Antibody variants against a DUF3802 domain-containing protein

The target was a DUF3802 domain-containing protein from Colwelliaceae, possibly a single domain of it, with this sequence: MKSLLKSIQYDMLDFIEGEDEGDADYTSEDVKLCITSLLEFMSSMASEAQTLESSKEHVKTVVLSLNSLNHQCGDCLIETDQREDICEFIKKVMSAANVVFSGDITEEWREW

The binder was an antibody Fv, and its heavy and light chains began as follows: VH: QVQLVQSGAEVKKPGASVKVSCKAFGYISKMNAAHWVRQAPGQGLEWVGWIIIVFDVTNYAQKFQGRVTMTRDTSISTAYMELSRLRSDDTAVYYCARPDPDNPNSWIWGQGTMVTVSS VL: DIQMTQSPSSVSASVGDRVTIACRASESVSNKLNWYQQRPGKAPQLLIYAASNLQSGVPSRFSGSGSGTDFTLTINSLQPEDFATYYCQQLKSLPLTFGGGTKLEIK

Computed backbone of the complex, before any changes:
């Protein structure tokens, strides 16, 4: 779990380092906001026992937050590799909470 | 039914450390946090921090940053809170609390551990 | 950090009275607000969750109201077993924080 968040963080930071300064569409602060949103989701899911319905509210919250952040970054913060890792993170948190679901729980709200 | 049993009372001198244990008996979901809440004699409740046990992720109240460490041993279903550089105002009952898997709106509380810090 | 301000710090009342306890958050906590009762020497017990929902087994004389920053616990027709200390707690964001408590004493 920590390693997955670090992978997401490092992949986003590597992209900034590979660009000329001032050409990047997002900053290290945008990366921090992304990681913070994922940690807040994990915290919400751990604070009380969850049902499918309560879990969906937490998923909606983090997905909408990431929609807004990605849009502010010109839709360049979250790309294929990061999307896959973020969705895997959400799935692992849901599984750890023993919430049964089918399909992609994020698809209803996800724009990235 | 889940029960939380904490380690016994401790008496410490200023500058020492204390480690309180909290063992869970019964079913606990993987996504289960262990909260630590303290209460000084005659005073209110104060959240110290938590550990998300399955992921070993911690968050501490700012007041305790740098002095508190929360850990766990999943093989014996036990959470720990260690508080270092103890001061007299750390004298309190320390509770562990965990989300109740059978009642999603409530926590299960341990019996509390009295930690007394006296010079 | 979200600070929870609870008032009054103590109240003296008689059996049969109506008692109101206030809790104010320094920023919105939506409805993520619990009320607890604590008897001496015991861990807190949940009375109200999500601002207004009675926990199972809690008498209907207890009620909670409010949202956002201002919350109220009301005890109608006070009973002898209600003499205890009451705490609010926000669960919106970390660090989780409690109000300072209200000690309810028999007159």
């Amino acid at each position: 779990m920590k390693s997955l968040l670090k992978s997401i963080q490092y992949d986003m930071l590597d992209f900034i380092e590979g660009e000329d300064e001032g050409d990047a569409d997002y900053t290290s602060e945008d990366v921090k906001l992304c990681i913070t949103s994922l940690l807040e989701f994990m915290s919400s899911m751990a604070s009380e026992a969850q049902t499918l319905e309560s879990s969906k509210e937490h998923v909606k919250t983090v997905v909408l937050s990431l929609n807004s952040l990605n849009h502010q970054c010109g839709d360049c913060l979250i790309e294929t590799d990061q999307r896959e890792d973020i969705c895997e993170f959400i799935k692992k948190v849901m599984s750890a909470a023993n919430v049964v679901f089918s399909g992609d729980i994020t698809e209803e709200w996800r724009e990235w | 039914q889940v029960q939380l049993v904490q380690s016994g009372a401790e008496v410490k001198k200023p500058g020492a450390s204390v480690k309180v244990s909290c063992k869970a008996f019964g079913y606990i979901s993987k996504m289960n946090a262990a909260h630590w809440v303290r209460q000084a004699p005659g005073q209110g409740l104060e959240w110290v921090g938590w550990i998300i046990i399955v992921f070993d992720v911690t968050n501490y109240a700012q007041k305790f940053q740098g002095r508190v460490t929360m850990t766990r041993d999943t093989s014996i279903s036990t959470a720990y809170m260690e508080l270092s550089r103890l001061r007299s105002d750390d004298t309190a009952v320390y509770y562990c609390a965990r989300p109740d898997p059978d009642n999603p709106n409530s926590w299960i509380w341990g019996q509390g551990t009295m930690v007394t810090v006296s010079s | 950090d979200i600070q929870m301000t609870q008032s009054p710090s103590s109240v003296s009342a008689s059996v049969g009275d109506r008692v109101t306890i206030a809790c104010r958050a320094s920023e919105s906590v939506s409805n993520k607000l619990n009320w607890y009762q604590q008897r001496p020497g015991k861990a807190p017990q949940l009375l109200i969750y999500a601002a207004s929902n009675l926990q199972s087994g809690v008498p209907s004389r207890f009620s909670g109201s409010g949202s956002g920053t201002d919350f109220t616990l009301t005890i109608n027709s006070l009973q002898p077993e209600d003499f205890a200390t009451y705490y609010c707690q926000q669960l919106k964001s970390l660090p989780l924080t409690f109000g300072g408590g209200t000690k309810l004493e028999i007159k």

The site was largely helical, combining target residues around Met42 and Ala46 with others around Ala96 and at the N-terminus. The starting antibody met it mainly through the three heavy-chain loops, CDR-H1, CDR-H2 and CDR-H3. Residues are numbered sequentially along each chain, not by an antibody convention. All structures and outcomes here were predicted by computation, and none was tested in the laboratory. Each round modified the baseline, meaning the best design up to that point, and was compared with it.

Round 1 made the heavy-chain substitution D100S in CDR-H3, where the aspartate only grazed target Ala49. The variant ranked about level with the baseline and was not kept. Serine made no steady contact, and although some packing changed elsewhere, this peripheral carboxylate appeared to matter little.

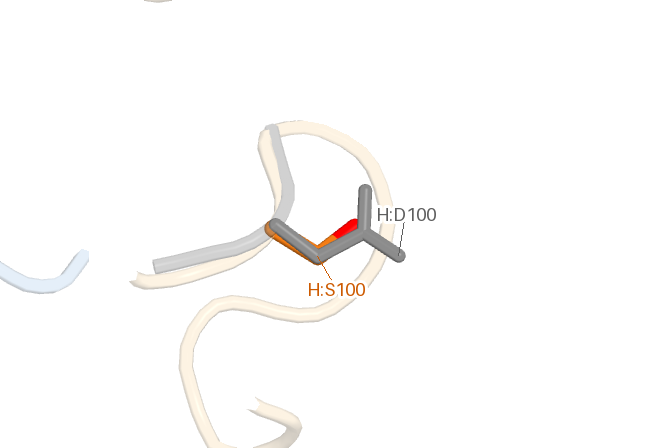
Heavy-chain D100S, with the old side chain in gray and the new in orange; target residues, blue in other close-ups, are too distant to be drawn. Here and below, any dashes link polar atoms that lie close in one sampled model; the discussion ignores those that don't recur across predictions.

Round 2 combined heavy-chain M31Y/W50T. Met31 in CDR-H1 had rested on target Met45, Ala46, Ala96 and Ala97, with a backbone hydrogen bond to Ala96, while Trp50 in CDR-H2 lay against target Ser43 and Ala46. The pair ranked worse and gave no reliable pose. Losing the broad indole or burying a tyrosine hydroxyl could have been responsible, but the effects could not be separated.

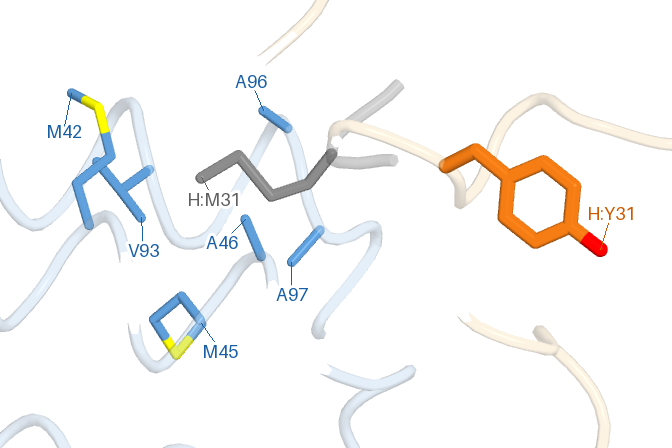
Heavy-chain M31Y, laid onto the baseline pose near target Met45, Ala46, Ala96 and Ala97.

Round 3 paired heavy-chain I52P with light-chain L94K. Ile52 in CDR-H2 had contacted target Met42 and Ala46, and Leu94 in CDR-L3 just reached target Ser43. Together the substitutions were predicted to diminish binding greatly. The antibody could not be placed with confidence; proline may have distorted its loop, or lysine may have brought charge where it was poorly tolerated.

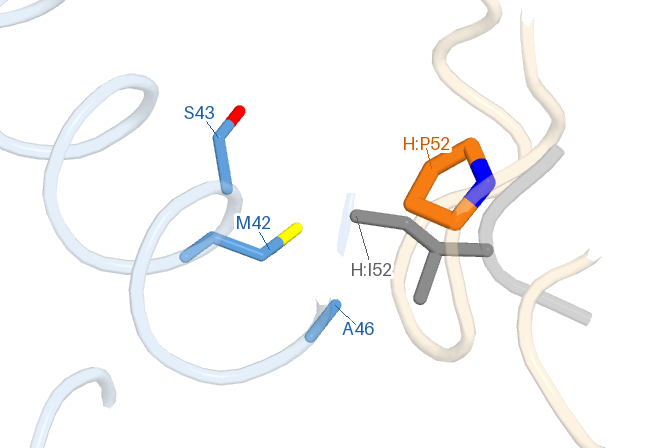
Heavy-chain I52P, laid onto the baseline pose beside target Met42, Ser43 and Ala46.

Round 4 introduced heavy-chain M31F/N32S. Met31 lay on the nonpolar patch around target Met45 and Ala96, whereas Asn32 had no lasting contact. This variant ranked far better and became the baseline. In a shifted pose, Phe31 kept methionine's packing partners and also reached target Met42 and Val93, though the backbone hydrogen bond was gone; Ser32 only brushed target Ala46. Heavy-chain Trp50 gained contact with target Leu39 and a hydrogen bond to Ser43, and heavy-chain Asp56 settled against target Lys2, while heavy-chain Ala33, Trp50 and Ile52 lost their packing on target Ala46. A rigid, nonpolar ring plausibly filled the patch more completely, although a contribution from Ser32 could not be excluded.

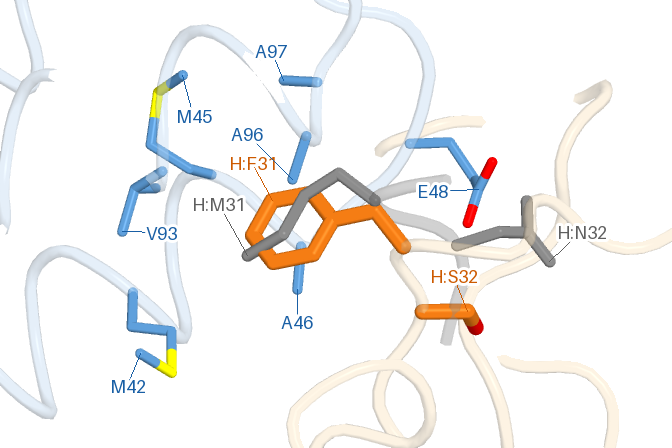
Heavy-chain M31F/N32S with target Met42, Met45, Ala46, Glu48, Val93, Ala96 and Ala97.

Round 5 tried heavy-chain D56S/P104H. Asp56 in CDR-H2 had engaged target Lys2 through packing, a backbone hydrogen bond and a salt bridge, and Pro104 in CDR-H3 leaned on target Glu48. The variant was expected to be a much weaker binder, and its pose was uncertain. Serine cannot form the salt bridge, and histidine may have loosened CDR-H3, so either change could have contributed.

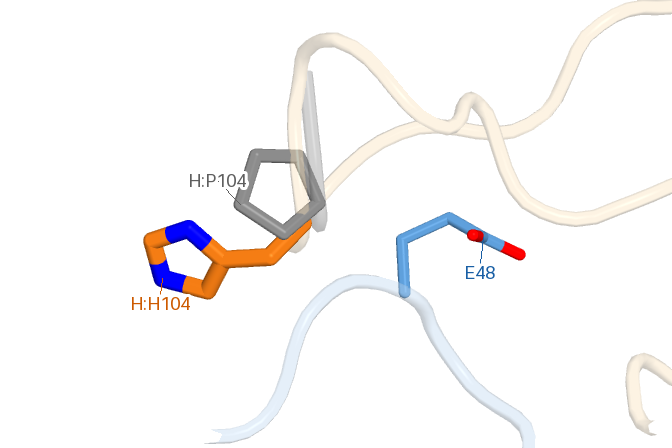
Heavy-chain P104H, laid onto the baseline pose next to target Glu48.

Round 6 made heavy-chain F31H alone, replacing the ring that touched target Met42, Met45, Ala46, Val93, Ala96 and Ala97. It was predicted to destabilize the complex severely, and no dependable pose emerged. Histidine is aromatic but smaller and more polar, suggesting that a flat ring was not enough in these hydrophobic surroundings.

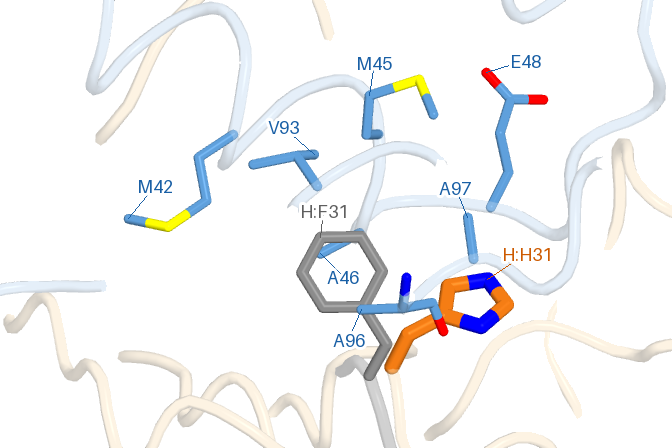
Heavy-chain F31H among target Met42, Met45, Ala46, Val93, Ala96 and Ala97.

Round 7 put a branched aliphatic side chain on the same patch with heavy-chain F31I. It ranked far worse. Ile31 touched target Ala46, Ala96 and Ala97 and made a backbone hydrogen bond to Ala96, but missed Met42, Met45 and Val93. The pose shifted, and despite some new contacts, heavy-chain Trp50 lost its packing on target Leu39 and its hydrogen bond to Ser43. In this background, the shorter side chain seemed unable to maintain the arrangement.

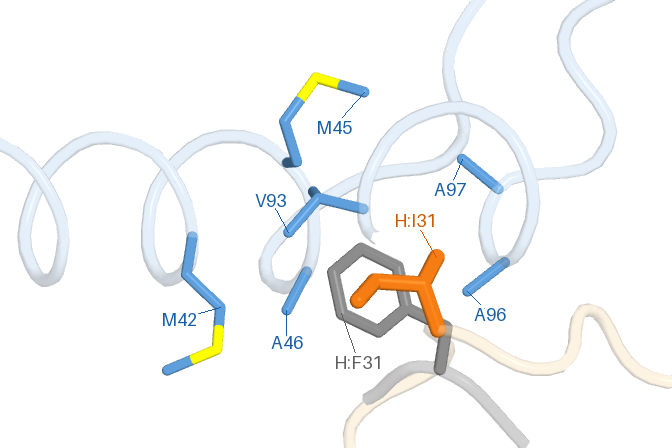
Heavy-chain F31I with target Met42, Met45, Ala46, Val93, Ala96 and Ala97.

Round 8 combined heavy-chain I52M/P99R. Ile52 had pressed against target Met42, and Pro99 in CDR-H3 against target Ser47. A large loss of binding was predicted, with no trustworthy pose. Arginine might have crowded a spot suited to compact proline, or flexible methionine might have packed less firmly than isoleucine.

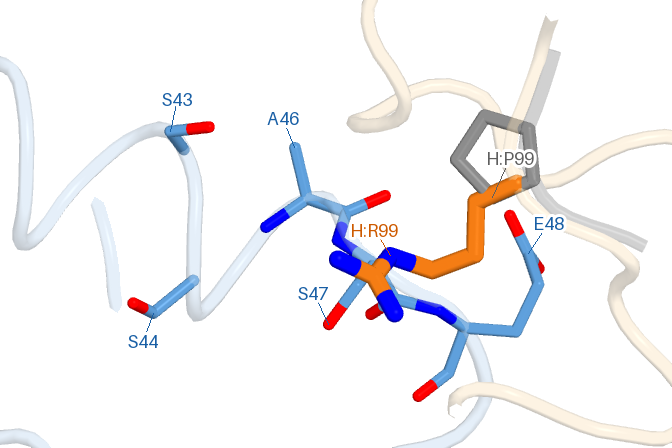
Heavy-chain P99R, laid onto the baseline pose by target Ser43, Ser44, Ala46, Ser47 and Glu48.

Round 9 made heavy-chain N59D in CDR-H2, where asparagine lay against target Leu39. The variant ranked far below the baseline, and its placement was unresolved. Because the two side chains are almost the same shape, the likely cost was a charge set beside leucine.

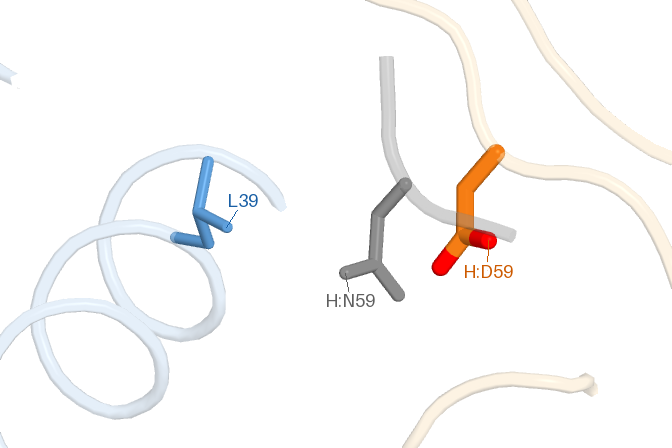
Heavy-chain N59D beside target Leu39.

Round 10 joined heavy-chain F31K to light-chain L94H. Phe31 occupied the nonpolar patch, while Leu94 in this baseline contacted target Leu39 and Glu40, with a backbone hydrogen bond to the latter. The pair was predicted to destabilize the complex greatly, leaving no credible pose. Both changes put polar groups at hydrophobic contacts, and neither could be blamed alone.

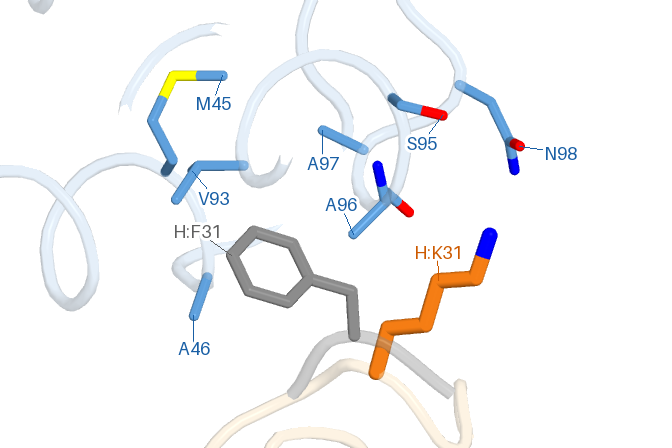
Heavy-chain F31K, laid onto the baseline pose near target Met45, Ala46, Val93, Ala96 and Ala97.

Round 11 added a hydroxyl through heavy-chain F55Y, at a CDR-H2 ring nestled against target Met1, Met42 and Ala96. A much weaker binder was expected, and the model settled on no clear pose. The hydroxyl may have lacked room, or a hydrogen-bonding partner to make up for the water it would shed.

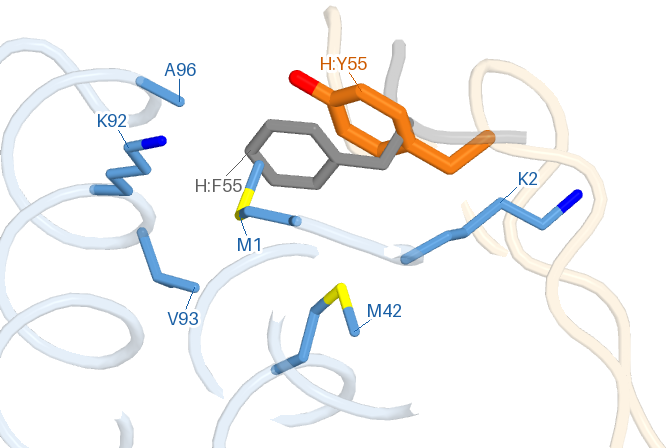
Heavy-chain F55Y with target Met1, Lys2, Met42, Lys92, Val93 and Ala96.

Round 12 made heavy-chain N59Y, replacing the asparagine next to target Leu39. The substitution was predicted to boost binding and was carried forward. Tyr59 contacted the same leucine and gained no new partner, so any explanation was tentative, but an aromatic face probably covered it better than a small amide did.

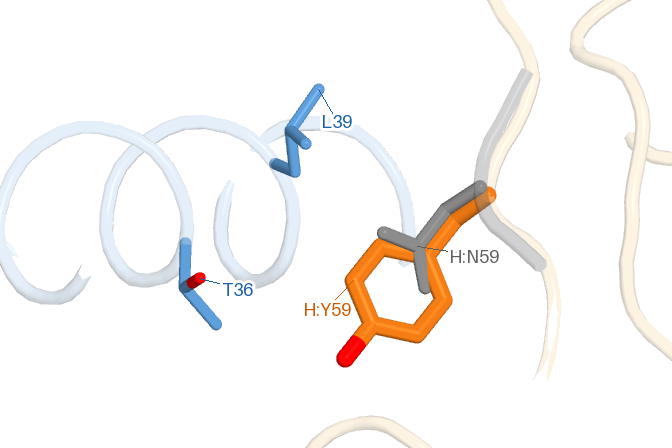
Heavy-chain N59Y near target Thr36 and Leu39.

Round 13 exchanged that tyrosine, which lay on target Leu39, through heavy-chain Y59R. This ranked far worse. Arg59 still reached the leucine, but heavy-chain Trp50 no longer did, while heavy-chain Pro104 picked up target Ala49. Taken with the aspartate result, this suggested that charge of either sign suited the position poorly.

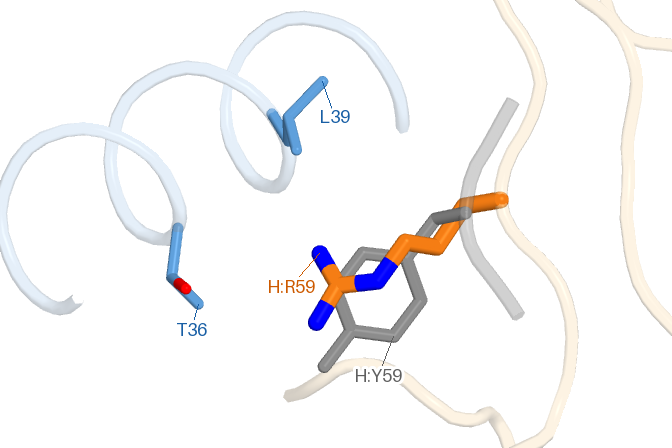
Heavy-chain Y59R near target Thr36 and Leu39.

Round 14 repeated heavy-chain F31I, now with heavy-chain Tyr59 present and Phe31 still spanning the nonpolar patch. Predicted binding was essentially unchanged, and the baseline kept phenylalanine. Ile31 contacted target Met45, Ala46, Ala96 and Ala97, and heavy-chain Phe55 took up the contact with target Val93. Unlike in round 7, the pose held. Tyr59, the only difference between the two backgrounds, may have steadied the interface enough to tolerate a smaller hydrophobic residue.

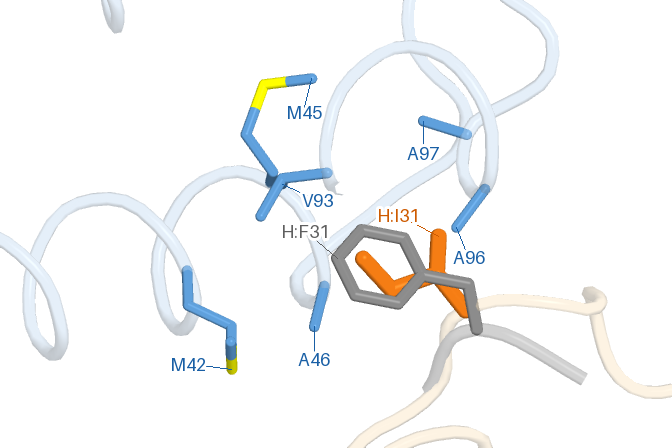
Heavy-chain F31I facing target Met42, Met45, Ala46, Val93, Ala96 and Ala97.

Round 15 tried heavy-chain A33Y/Y59L. Ala33 in CDR-H1 had only skimmed target Ala46, and Tyr59 covered target Leu39. The combination was predicted to diminish binding sharply and yielded no reliable structure. Tyrosine may have been too bulky at position 33, though removing the ring at 59 could also have been costly.

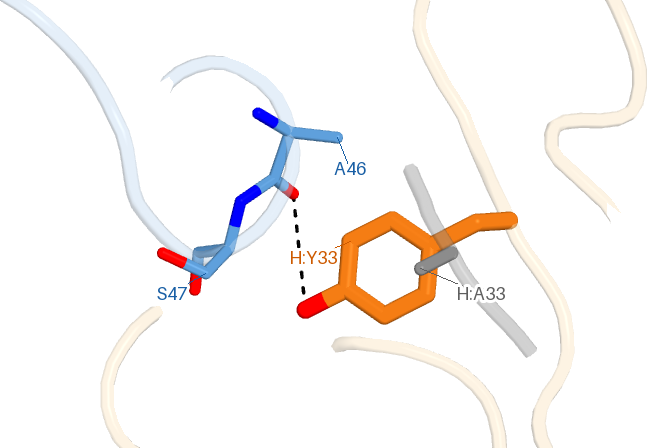
Heavy-chain A33Y beside target Ala46 and Ser47.

Round 16 made heavy-chain F31S, replacing the ring that bridged target Met42, Met45, Val93 and the neighboring alanines. The variant ranked far worse, with no well-defined pose. Small, polar serine presumably left the patch uncovered, a loss that heavy-chain Tyr59 could not offset.

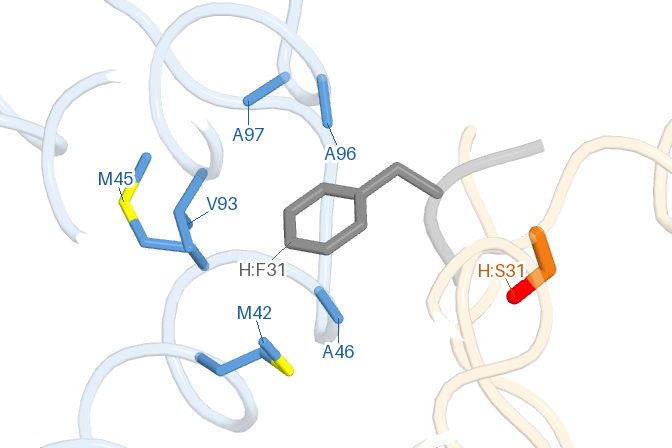
Heavy-chain F31S, laid onto the baseline pose among target Met42, Met45, Ala46, Val93, Ala96 and Ala97.

Round 17 introduced heavy-chain A33I, at the alanine in marginal contact with target Ala46. It was predicted to stabilize the complex and entered the baseline. Ile33 packed against target Ser43 and Ala46, and heavy-chain Ile52 also reached that serine, although heavy-chain Trp50 lost its hydrogen bond to it. Filling a small gap with an aliphatic side chain apparently outweighed the lost bond.

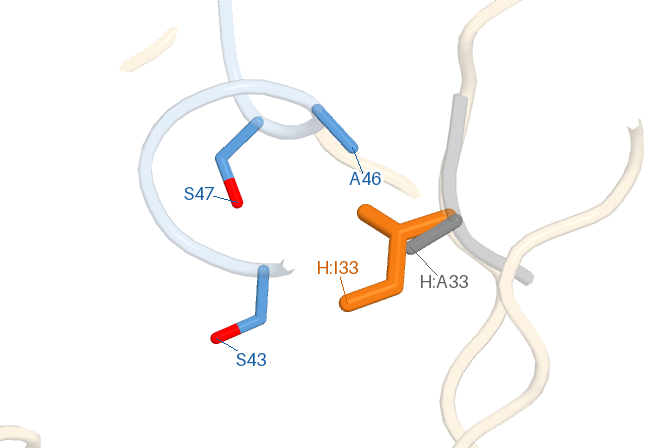
Heavy-chain A33I with target Ser43, Ala46 and Ser47.

Round 18 made light-chain S93G in CDR-L3, where serine lightly touched target Glu40. The ranking hardly moved, and the baseline stood. Glycine made the same glancing contact, while heavy-chain Ile52 lost its packing on target Ser43. The light-chain serine's side chain seemed to contribute little.

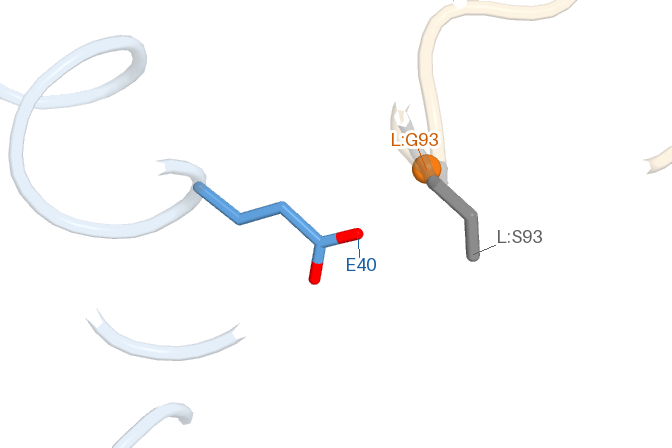
Light-chain S93G next to target Glu40.

The best design overall came from round 17, carried heavy-chain M31F/N32S/A33I/N59Y, and ranked far better than the start, with a confidently predicted interface. Its sequence was: VH: QVQLVQSGAEVKKPGASVKVSCKAFGYISKFSIAHWVRQAPGQGLEWVGWIIIVFDVTYYAQKFQGRVTMTRDTSISTAYMELSRLRSDDTAVYYCARPDPDNPNSWIWGQGTMVTVSS VL: DIQMTQSPSSVSASVGDRVTIACRASESVSNKLNWYQQRPGKAPQLLIYAASNLQSGVPSRFSGSGSGTDFTLTINSLQPEDFATYYCQQLKSLPLTFGGGTKLEIK

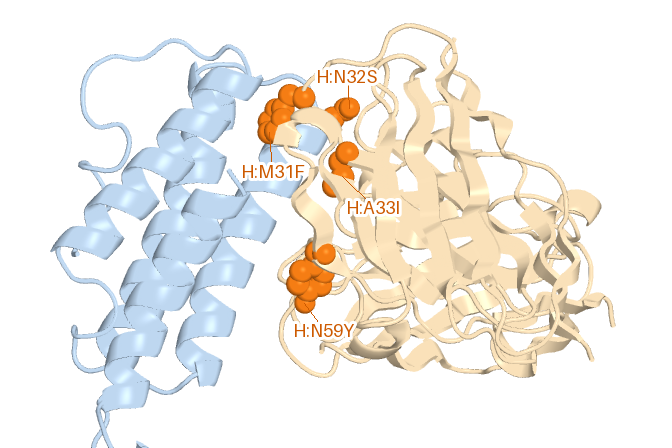
The whole final complex, with the target in pale blue, the binder in pale orange and the side chains that differ from the start as orange spheres.

Against this target, the predictions favored closely fitted hydrophobic packing, supplied mostly by the heavy chain. Heavy-chain position 31 was best served by phenylalanine, introduced together with Ser32, spanning target Met42, Met45, Ala46, Val93, Ala96 and Ala97; isoleucine matched it only when heavy-chain Tyr59 was present. A medium aliphatic side chain was preferred at heavy-chain position 33, over target Ser43 and Ala46. An uncharged aromatic one was preferred at heavy-chain position 59, near target Leu39, although Tyr59 was not among the main contacts of the final model.

Around these, heavy-chain Trp50, Ile52, Phe55 and Val57 together covered target Met1, Leu5, Leu39, Met42 and Ser43. Heavy-chain Asp56 paired with target Lys2, heavy-chain Pro99 and Pro104 met target Ser47 and Glu48, and light-chain Leu94 lay on target Leu39 and Glu40. The predictions favored retaining these residues, though Val57 was never varied and only Phe55 was changed on its own. Heavy-chain position 100 and light-chain position 93 tolerated the smaller residues tried. The clearest things to avoid, all on the heavy chain, were polar side chains at 31, charge at 59 and an added hydroxyl at 55, with less certain evidence against a large ring at 33.